# Fitting a nanobody to a YCII-related protein

A glutamate sits on a helix of our target, a YCII-related domain-containing protein from an Actinomycetes bacterium, offering its carboxylate to nearby hydrogen-bond donors. That helix and a neighbouring acidic strand form the site for a 126-residue nanobody. Every structure and binding outcome here comes from computer modelling, and none has been measured.

Target sequence: MKFMLLIYGDESAAAHATPEQMQAEGAAYEVFTQSIVASGQFLDGDPFLPTSTATTVQVRDGRTETNEGPAVKSDPQLTAYYKVEAESPEAAAEMATRVPGVHYGSIEIRPVMTFD

Starting nanobody: EVQLVESGGGLVQPGGSLRLSCAASGRDLSLYDTAWFRQAPGQEREFVAGIYGRGGGKLYADSVRGRFTNSRDNSKNTLYLQMNSLRAEDTAVYYCAALFFFFAVDYFDPGAYQYWGQGTLVTVSS

A model of the two together, with the target as the first chain:
Amino acid sequence: MKFMLLIYGDESAAAHATPEQMQAEGAAYEVFTQSIVASGQFLDGDPFLPTSTATTVQVRDGRTETNEGPAVKSDPQLTAYYKVEAESPEAAAEMATRVPGVHYGSIEIRPVMTFD
Amino acid sequence: EVQLVESGGGLVQPGGSLRLSCAASGRDLSLYDTAWFRQAPGQEREFVAGIYGRGGGKLYADSVRGRFTNSRDNSKNTLYLQMNSLRAEDTAVYYCAALFFFFAVDYFDPGAYQYWGQGTLVTVSS
């Protein structure tokens, strides 16, 4: 089964982090990611730029509307994602507990629709 | 653990060219943001060029834009820096550096990078 791990956290924290803190967080994410690569469970993943760089687009009555910012303004913000393979929702939940950001943010687990 | 080994440095006349290589082992560089830094005697390390994101976006310091071209060959797990129109002020030890991709940082700050090569000397002199 495939799951999205959506990582929510305070995106402004990076602006105040020391180089040592950034290296420690990067090392922790490297350990986690390499573990799921080694088990064959890593499919994709990327961090996002700040929500101030987002653009929301919709079309209403044939008119294109474009707004600065995310479609859903959350606190904390969606900051990154993984796409993973796991045997069950329970296995995906266990995996999410190993994401470094789970300790200071939240990991939303979304099952991905699959077709045989 | 990523191990990085630079090569290709040497002595070259002004206006000349060199190609630097950075061979990586232990990890697949496709999961890393990668950069070249340089350090002249008595100076701090300064950013030269980088390759970022899974799409391989390229960034160059203003002082080298148009003269240097960086690239990455994922099949060889190797970074390259093609340096053309070399000048005396390009004389430095050149380092490659890597940072795990899952992290937005100040890419110009050498303190953000986790892994470093030992460096290769480039001397531009008559």

Residues are numbered sequentially along each chain, without an antibody numbering scheme. The glutamate is target E30, which begins hydrogen-bonded to binder Y32 in the CDR1 loop and Y115 in CDR3. Binder phenylalanines F100 to F103, also in CDR3, spread across helix and strand, while R54 in CDR2 pairs with target D44. All edits are to the binder, and each trial starts from the best design so far.

## The aromatic stretch of CDR3

Q: Are F100->Y and F103->I together harmful or helpful?

A: Harmful, the prediction suggests. Binder F100 rests against target Y29, E30 and T33, and F103 against target M22, E25 and G26. The edits add a hydroxyl to one ring and replace the other with a branched chain, either of which might disturb the fit to the helix. The variant cannot be placed reliably, and the starting design stays.

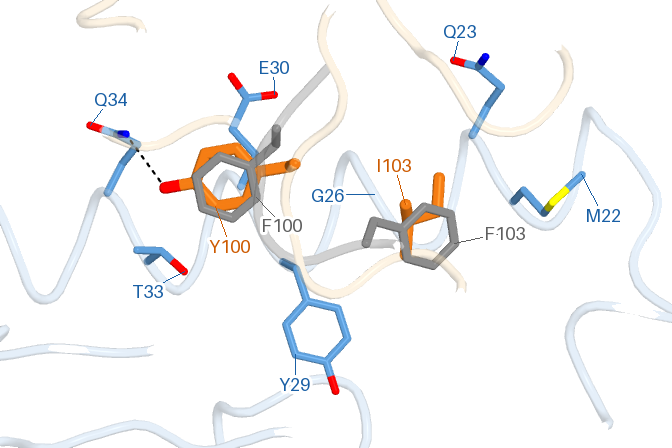
F100->Y and F103->I near target M22, G26, Y29, E30 and T33, with old side chains in gray, new ones in orange and target residues in blue. Each close-up shows one of several predicted models, with close polar atoms joined by dashes; the description keeps to bonds found in a majority of the models.

Q: What is the expected binding outcome of S30->N, G57->R and F101->Y?

A: Likely improved over the starting design. Binder Y101 keeps the ring's contacts with target G45, D46 and P47 and adds a hydrogen bond to the G45 backbone. Elsewhere, binder L31 gains contact with target F42, and F103 trades target M22 for Y29. Positions 30 and 57 have no consistent contact before or after, so the new bond is a plausible explanation, though it is not tested alone. All three edits carry forward.

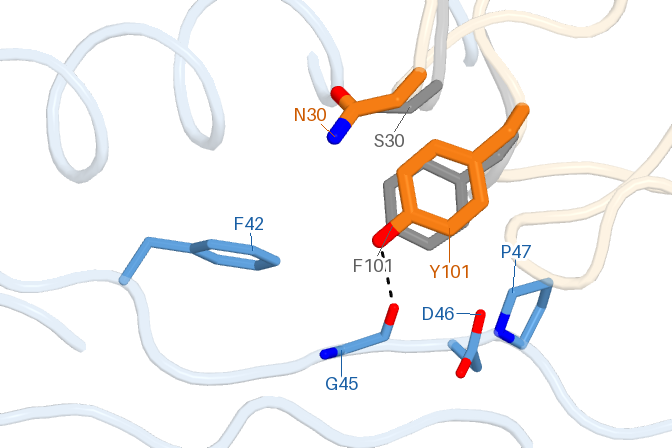
F101->Y and S30->N, shown with target F42, G45, D46 and P47.

Q: If the best design so far acquires Y101->F and Y115->D, which way would binding move?

A: Downward, most likely, in the model. Without its hydroxyl, binder residue 101 loses the bond to target G45, and it also leaves P47. D115 gives up the tyrosine's bond and packing with target E30, whose negative charge it shares. A salt bridge from binder R54 to target D46 disappears too. Any of these losses could contribute, and neither edit is kept.

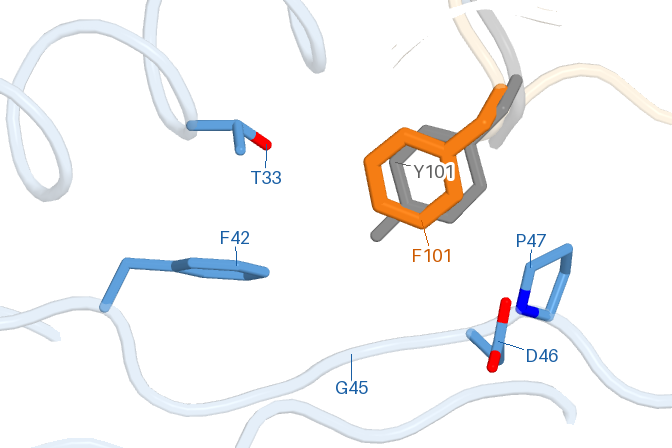
Y101->F beside target G45, D46 and P47.

Q: Do Y101->K and F103->Y help or harm?

A: They apparently harm predicted binding. Binder K101 forms a salt bridge with target D46 but gives up the tyrosine's backbone bond and packing. Y103 loses the phenylalanine's contacts with target E25, G26 and Y29. A complementary charge seems insufficient to repay those losses, and both edits are dropped.

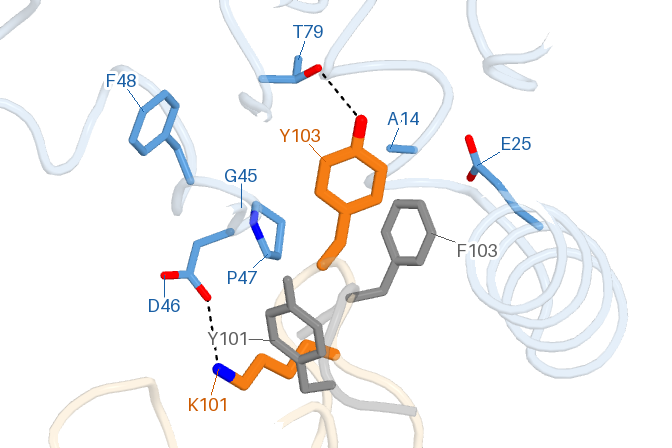
F103->Y and Y101->K, shown with target E25, G45, D46 and P47.

## Along the target helix

Q: How are A104->L and G111->R expected to compare with the best design so far?

A: Binding is likely comparable. Binder residue 104 only grazes target M22, whether alanine or leucine. R111 adds contact with target P19 and keeps the backbone hydrogen bond to Q23, a kind of bond that needs no particular side chain. This end of the helix seems to accept the extra bulk without rewarding it, and the edits are not adopted.

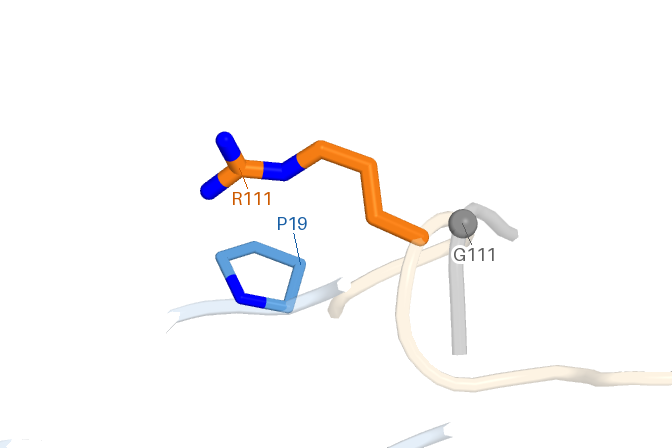
G111->R beside target P19.

Q: Suppose the design takes on L31->I and Y115->F. Where would binding go?

A: Sharply downward, by prediction. Binder L31 lies against target F42, and Y115 bonds to target E30. Isoleucine moves the branch closer to the backbone, while phenylalanine removes the bonding hydroxyl. Both look conservative, yet the variant has no dependable modelled position, so the cause remains open. L31 and Y115 stay.

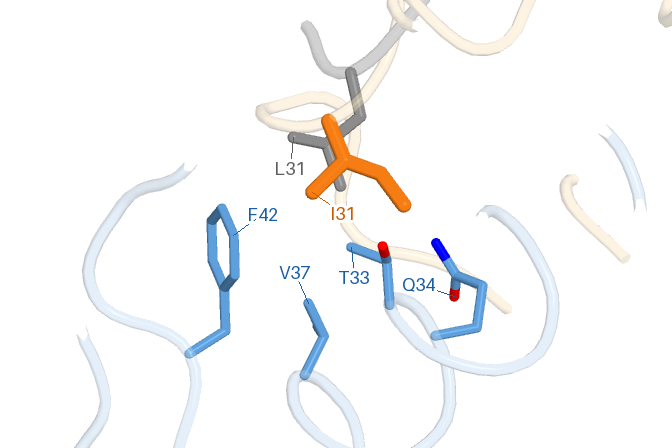
L31->I near target T33, Q34, V37 and F42.

Q: Is the pairing of V105->G and G111->F harmful or helpful?

A: Helpful, according to the calculation. The contacts do not explain why: binder residue 105 loses target M22, residue 111 loses its backbone bond to target Q23, and neither replacement finds a steady partner. Glycine may let the loop bend more comfortably, but that is conjecture. Both edits join the best design so far.

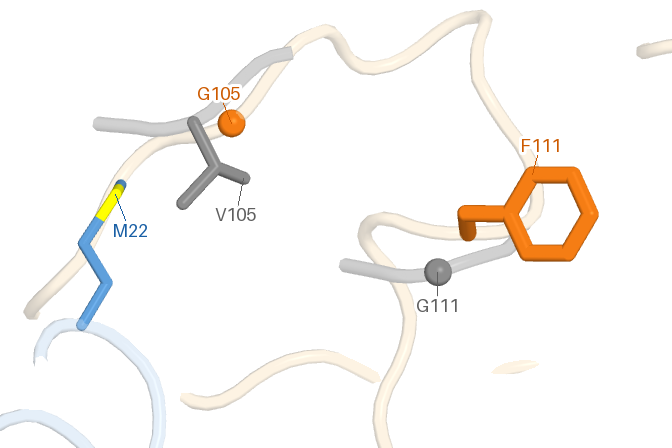
G111->F and V105->G, shown with target M22.

Q: What outcome is expected from L31->Y, F100->L and F103->Y?

A: Binding is likely to be greatly impaired. Beforehand, binder L31 touches target F42, F100 covers target Y29, E30 and T33, and F103 meets target G26. Afterwards, no trustworthy arrangement emerges. Leucine may cover the helix less well than a flat ring, or the tyrosines may crowd their surroundings. None of the edits is kept.

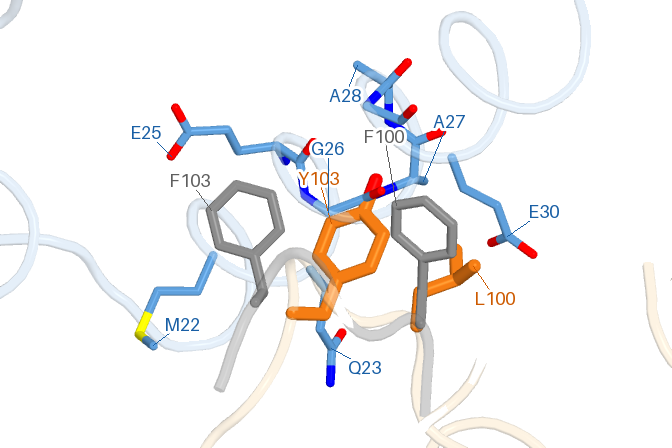
F103->Y and F100->L, with the variant laid onto the earlier design's pose, near target G26, Y29 and E30.

Q: With R27->Y and Y32->Q, which direction would binding take?

A: Steeply downward, the model suggests. In CDR1, binder R27 leans on target Q34, while Y32 both touches and hydrogen-bonds to target E30. Glutamine can donate a hydrogen bond but lacks tyrosine's reach and ring, and losing arginine removes a positive charge near an acidic site. These are only possible reasons, since the variant's placement is uncertain. The edits are set aside.

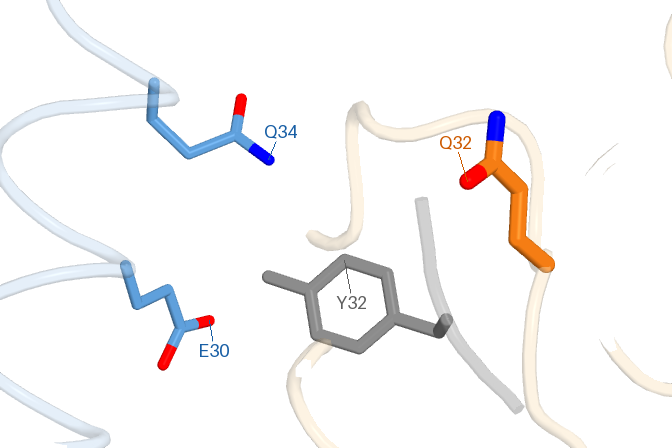
Y32->Q beside target E30 and Q34.

## Where helix meets strand

Q: Are F100->G, F102->L and Q114->F helpful or harmful?

A: Very harmful, as computed. Binder F102 spans the site, touching target Y29 on the helix and G45, D46, P47, A80 and Y82 on the strands. F100 lies along the helix, and Q114 just brushes target E30. Removing both rings plausibly strips away much of the central packing, although the new contacts cannot be established. The design stays as it is.

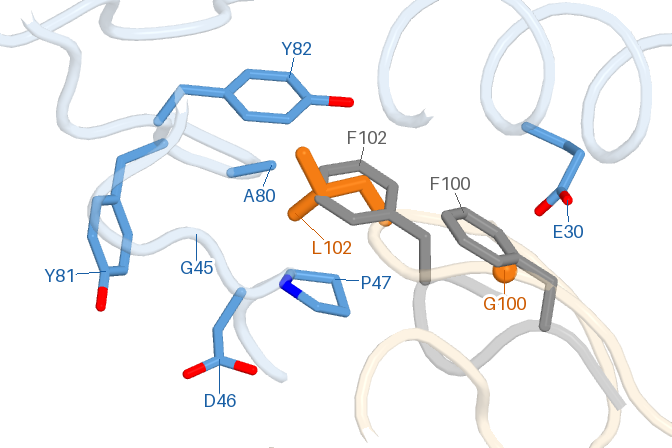
F102->L and F100->G, shown with target E30, G45, D46, P47, A80 and Y82.

Q: What is the binding forecast for Y32->W and R54->Y?

A: Likely far weaker than the best design so far. Binder R54 forms salt bridges with target D44 and D46, which a neutral tyrosine cannot reproduce. Tryptophan at 32 is bulkier and lacks the hydroxyl suited to target E30. Either change could matter, and the model finds no convincing fit for the pair. Neither is retained.

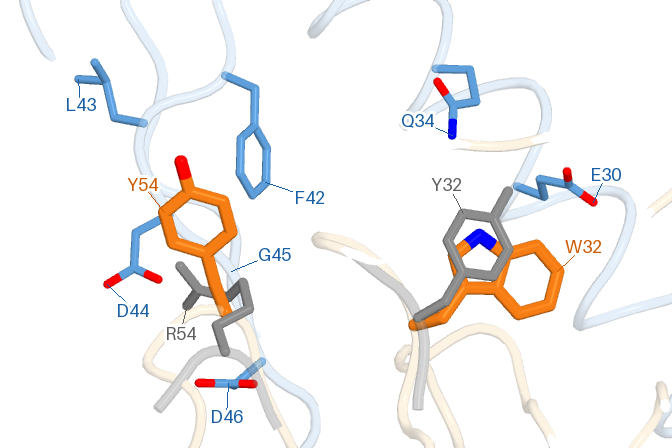
R54->Y and Y32->W near target E30, Q34, D44 and D46.

Q: If R54->I, Y101->V and F102->Q arrive together, how would binding shift?

A: Far downward, in all likelihood, going by the model. These edits remove the charge that pairs with target D44 and D46, the hydroxyl that bonds to G45, and the ring that reaches from Y29 to Y82. With so much strand-facing chemistry changed and no reliable structure for the variant, the loss cannot be assigned to one position. All three are discarded.

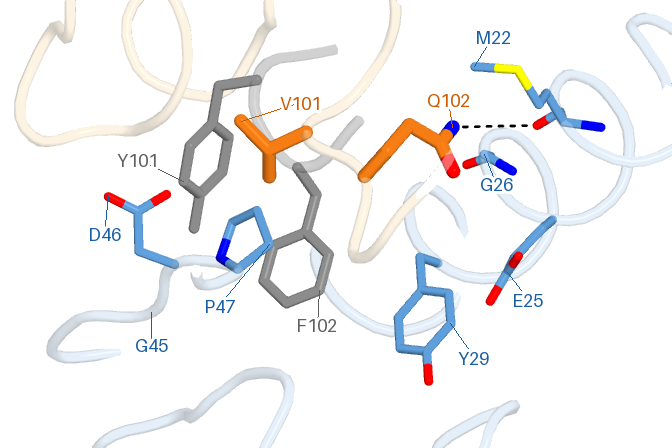
F102->Q and Y101->V, shown with target Y29, G45, D46 and P47.

## In and around the CDR3 core

Q: Do F103->S and A104->T harm or help?

A: They apparently help predicted binding, and both carry forward. Binder F103 rests on target G26, which the smaller serine only skims. T104 lightly touches target M22, where alanine has no regular contact. Such faint contacts do not account for the gain, though small polar residues might suit a partly exposed stretch of loop.

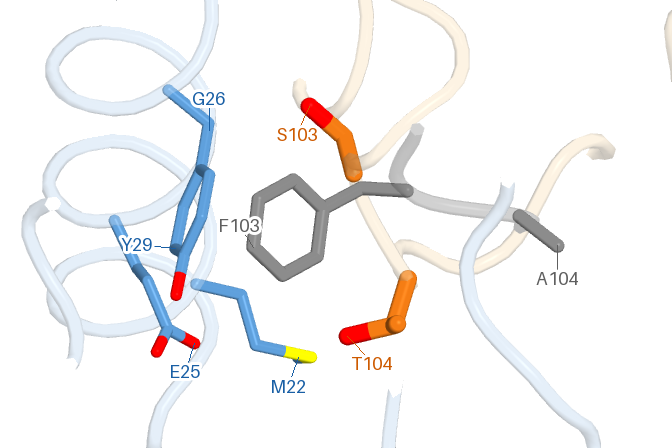
F103->S and A104->T near target M22, E25, G26 and Y29.

Q: What should we expect of L99->R and Y107->P?

A: Predicted binding is likely improved, and this becomes the best design so far. Neither binder position holds a steady contact with the target before or after, but binder F111 now settles against target P19. The effect may be indirect, perhaps through loop shape, since proline restricts the backbone and arginine changes the local charge.

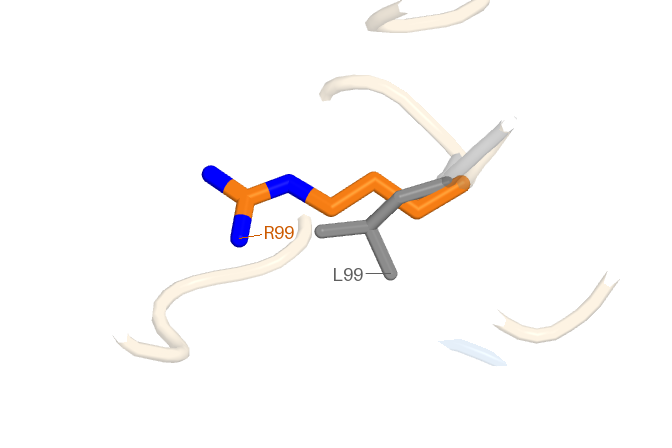
L99->R, with no target residue close enough to be drawn.

Q: Were the design to acquire Y101->W and Q114->V, which way would binding move?

A: Strongly downward, the prediction indicates. Binder W101 touches target T33 and F42 and hydrogen-bonds to D46, replacing the tyrosine's G45 backbone bond and its packing along G45, D46 and P47. Binder L31 loses target F42, possibly displaced by the larger ring. V114 sits more firmly against target Q23 than glutamine does. The new contacts seem a poor exchange for the old, and neither edit is kept.

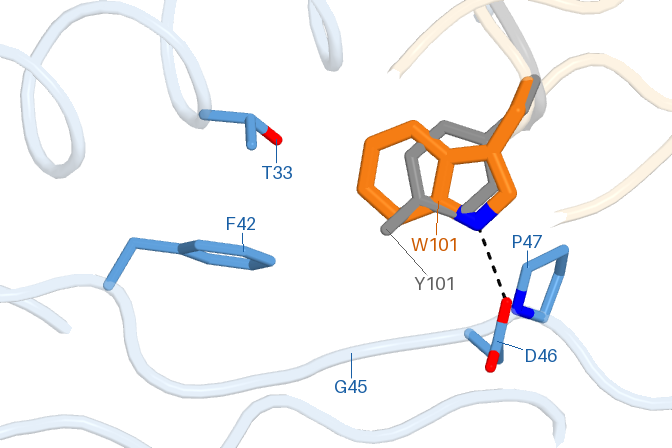
Y101->W among target T33, F42, G45, D46 and P47.

## The whole interface

The best design overall carries S30->N, G57->R, L99->R, F101->Y, F103->S, A104->T, V105->G, Y107->P and G111->F. It is predicted to bind far better than the start, and its interface is modelled with confidence.

Final nanobody: EVQLVESGGGLVQPGGSLRLSCAASGRDLNLYDTAWFRQAPGQEREFVAGIYGRGGRKLYADSVRGRFTNSRDNSKNTLYLQMNSLRAEDTAVYYCAARFYFSTGDPFDPFAYQYWGQGTLVTVSS

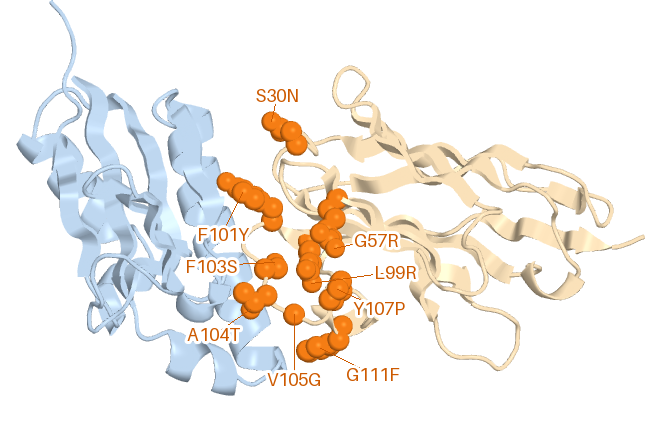
The whole final complex, with the target in pale blue, the binder in pale orange and side chains that differ from the start as orange spheres.

Along the strands, the predictions favor a binder with tyrosine at 101 to bond to the target's G45 backbone, arginine at 54 to pair with target D44 and D46, and phenylalanine at 102 to bridge across to the helix. On the helix, they favor binder F100 for packing and tyrosines at 32 and 115 as donors to target E30. Around this core, binder R27 meets target Q34, L31 meets target F42, and F111 ends up against target P19, E20 and Q23, with a backbone bond to Q23.

Most of this evidence comes from combined edits, so individual roles remain inferences. The predictions leave room for small or polar side chains at 103 to 105 and for changes outside the contact surface. They disfavor combinations that remove the rings at 100 and 102, the charge at 54, or the tyrosine hydroxyls at 32, 101 and 115, even when the replacement is another aromatic residue.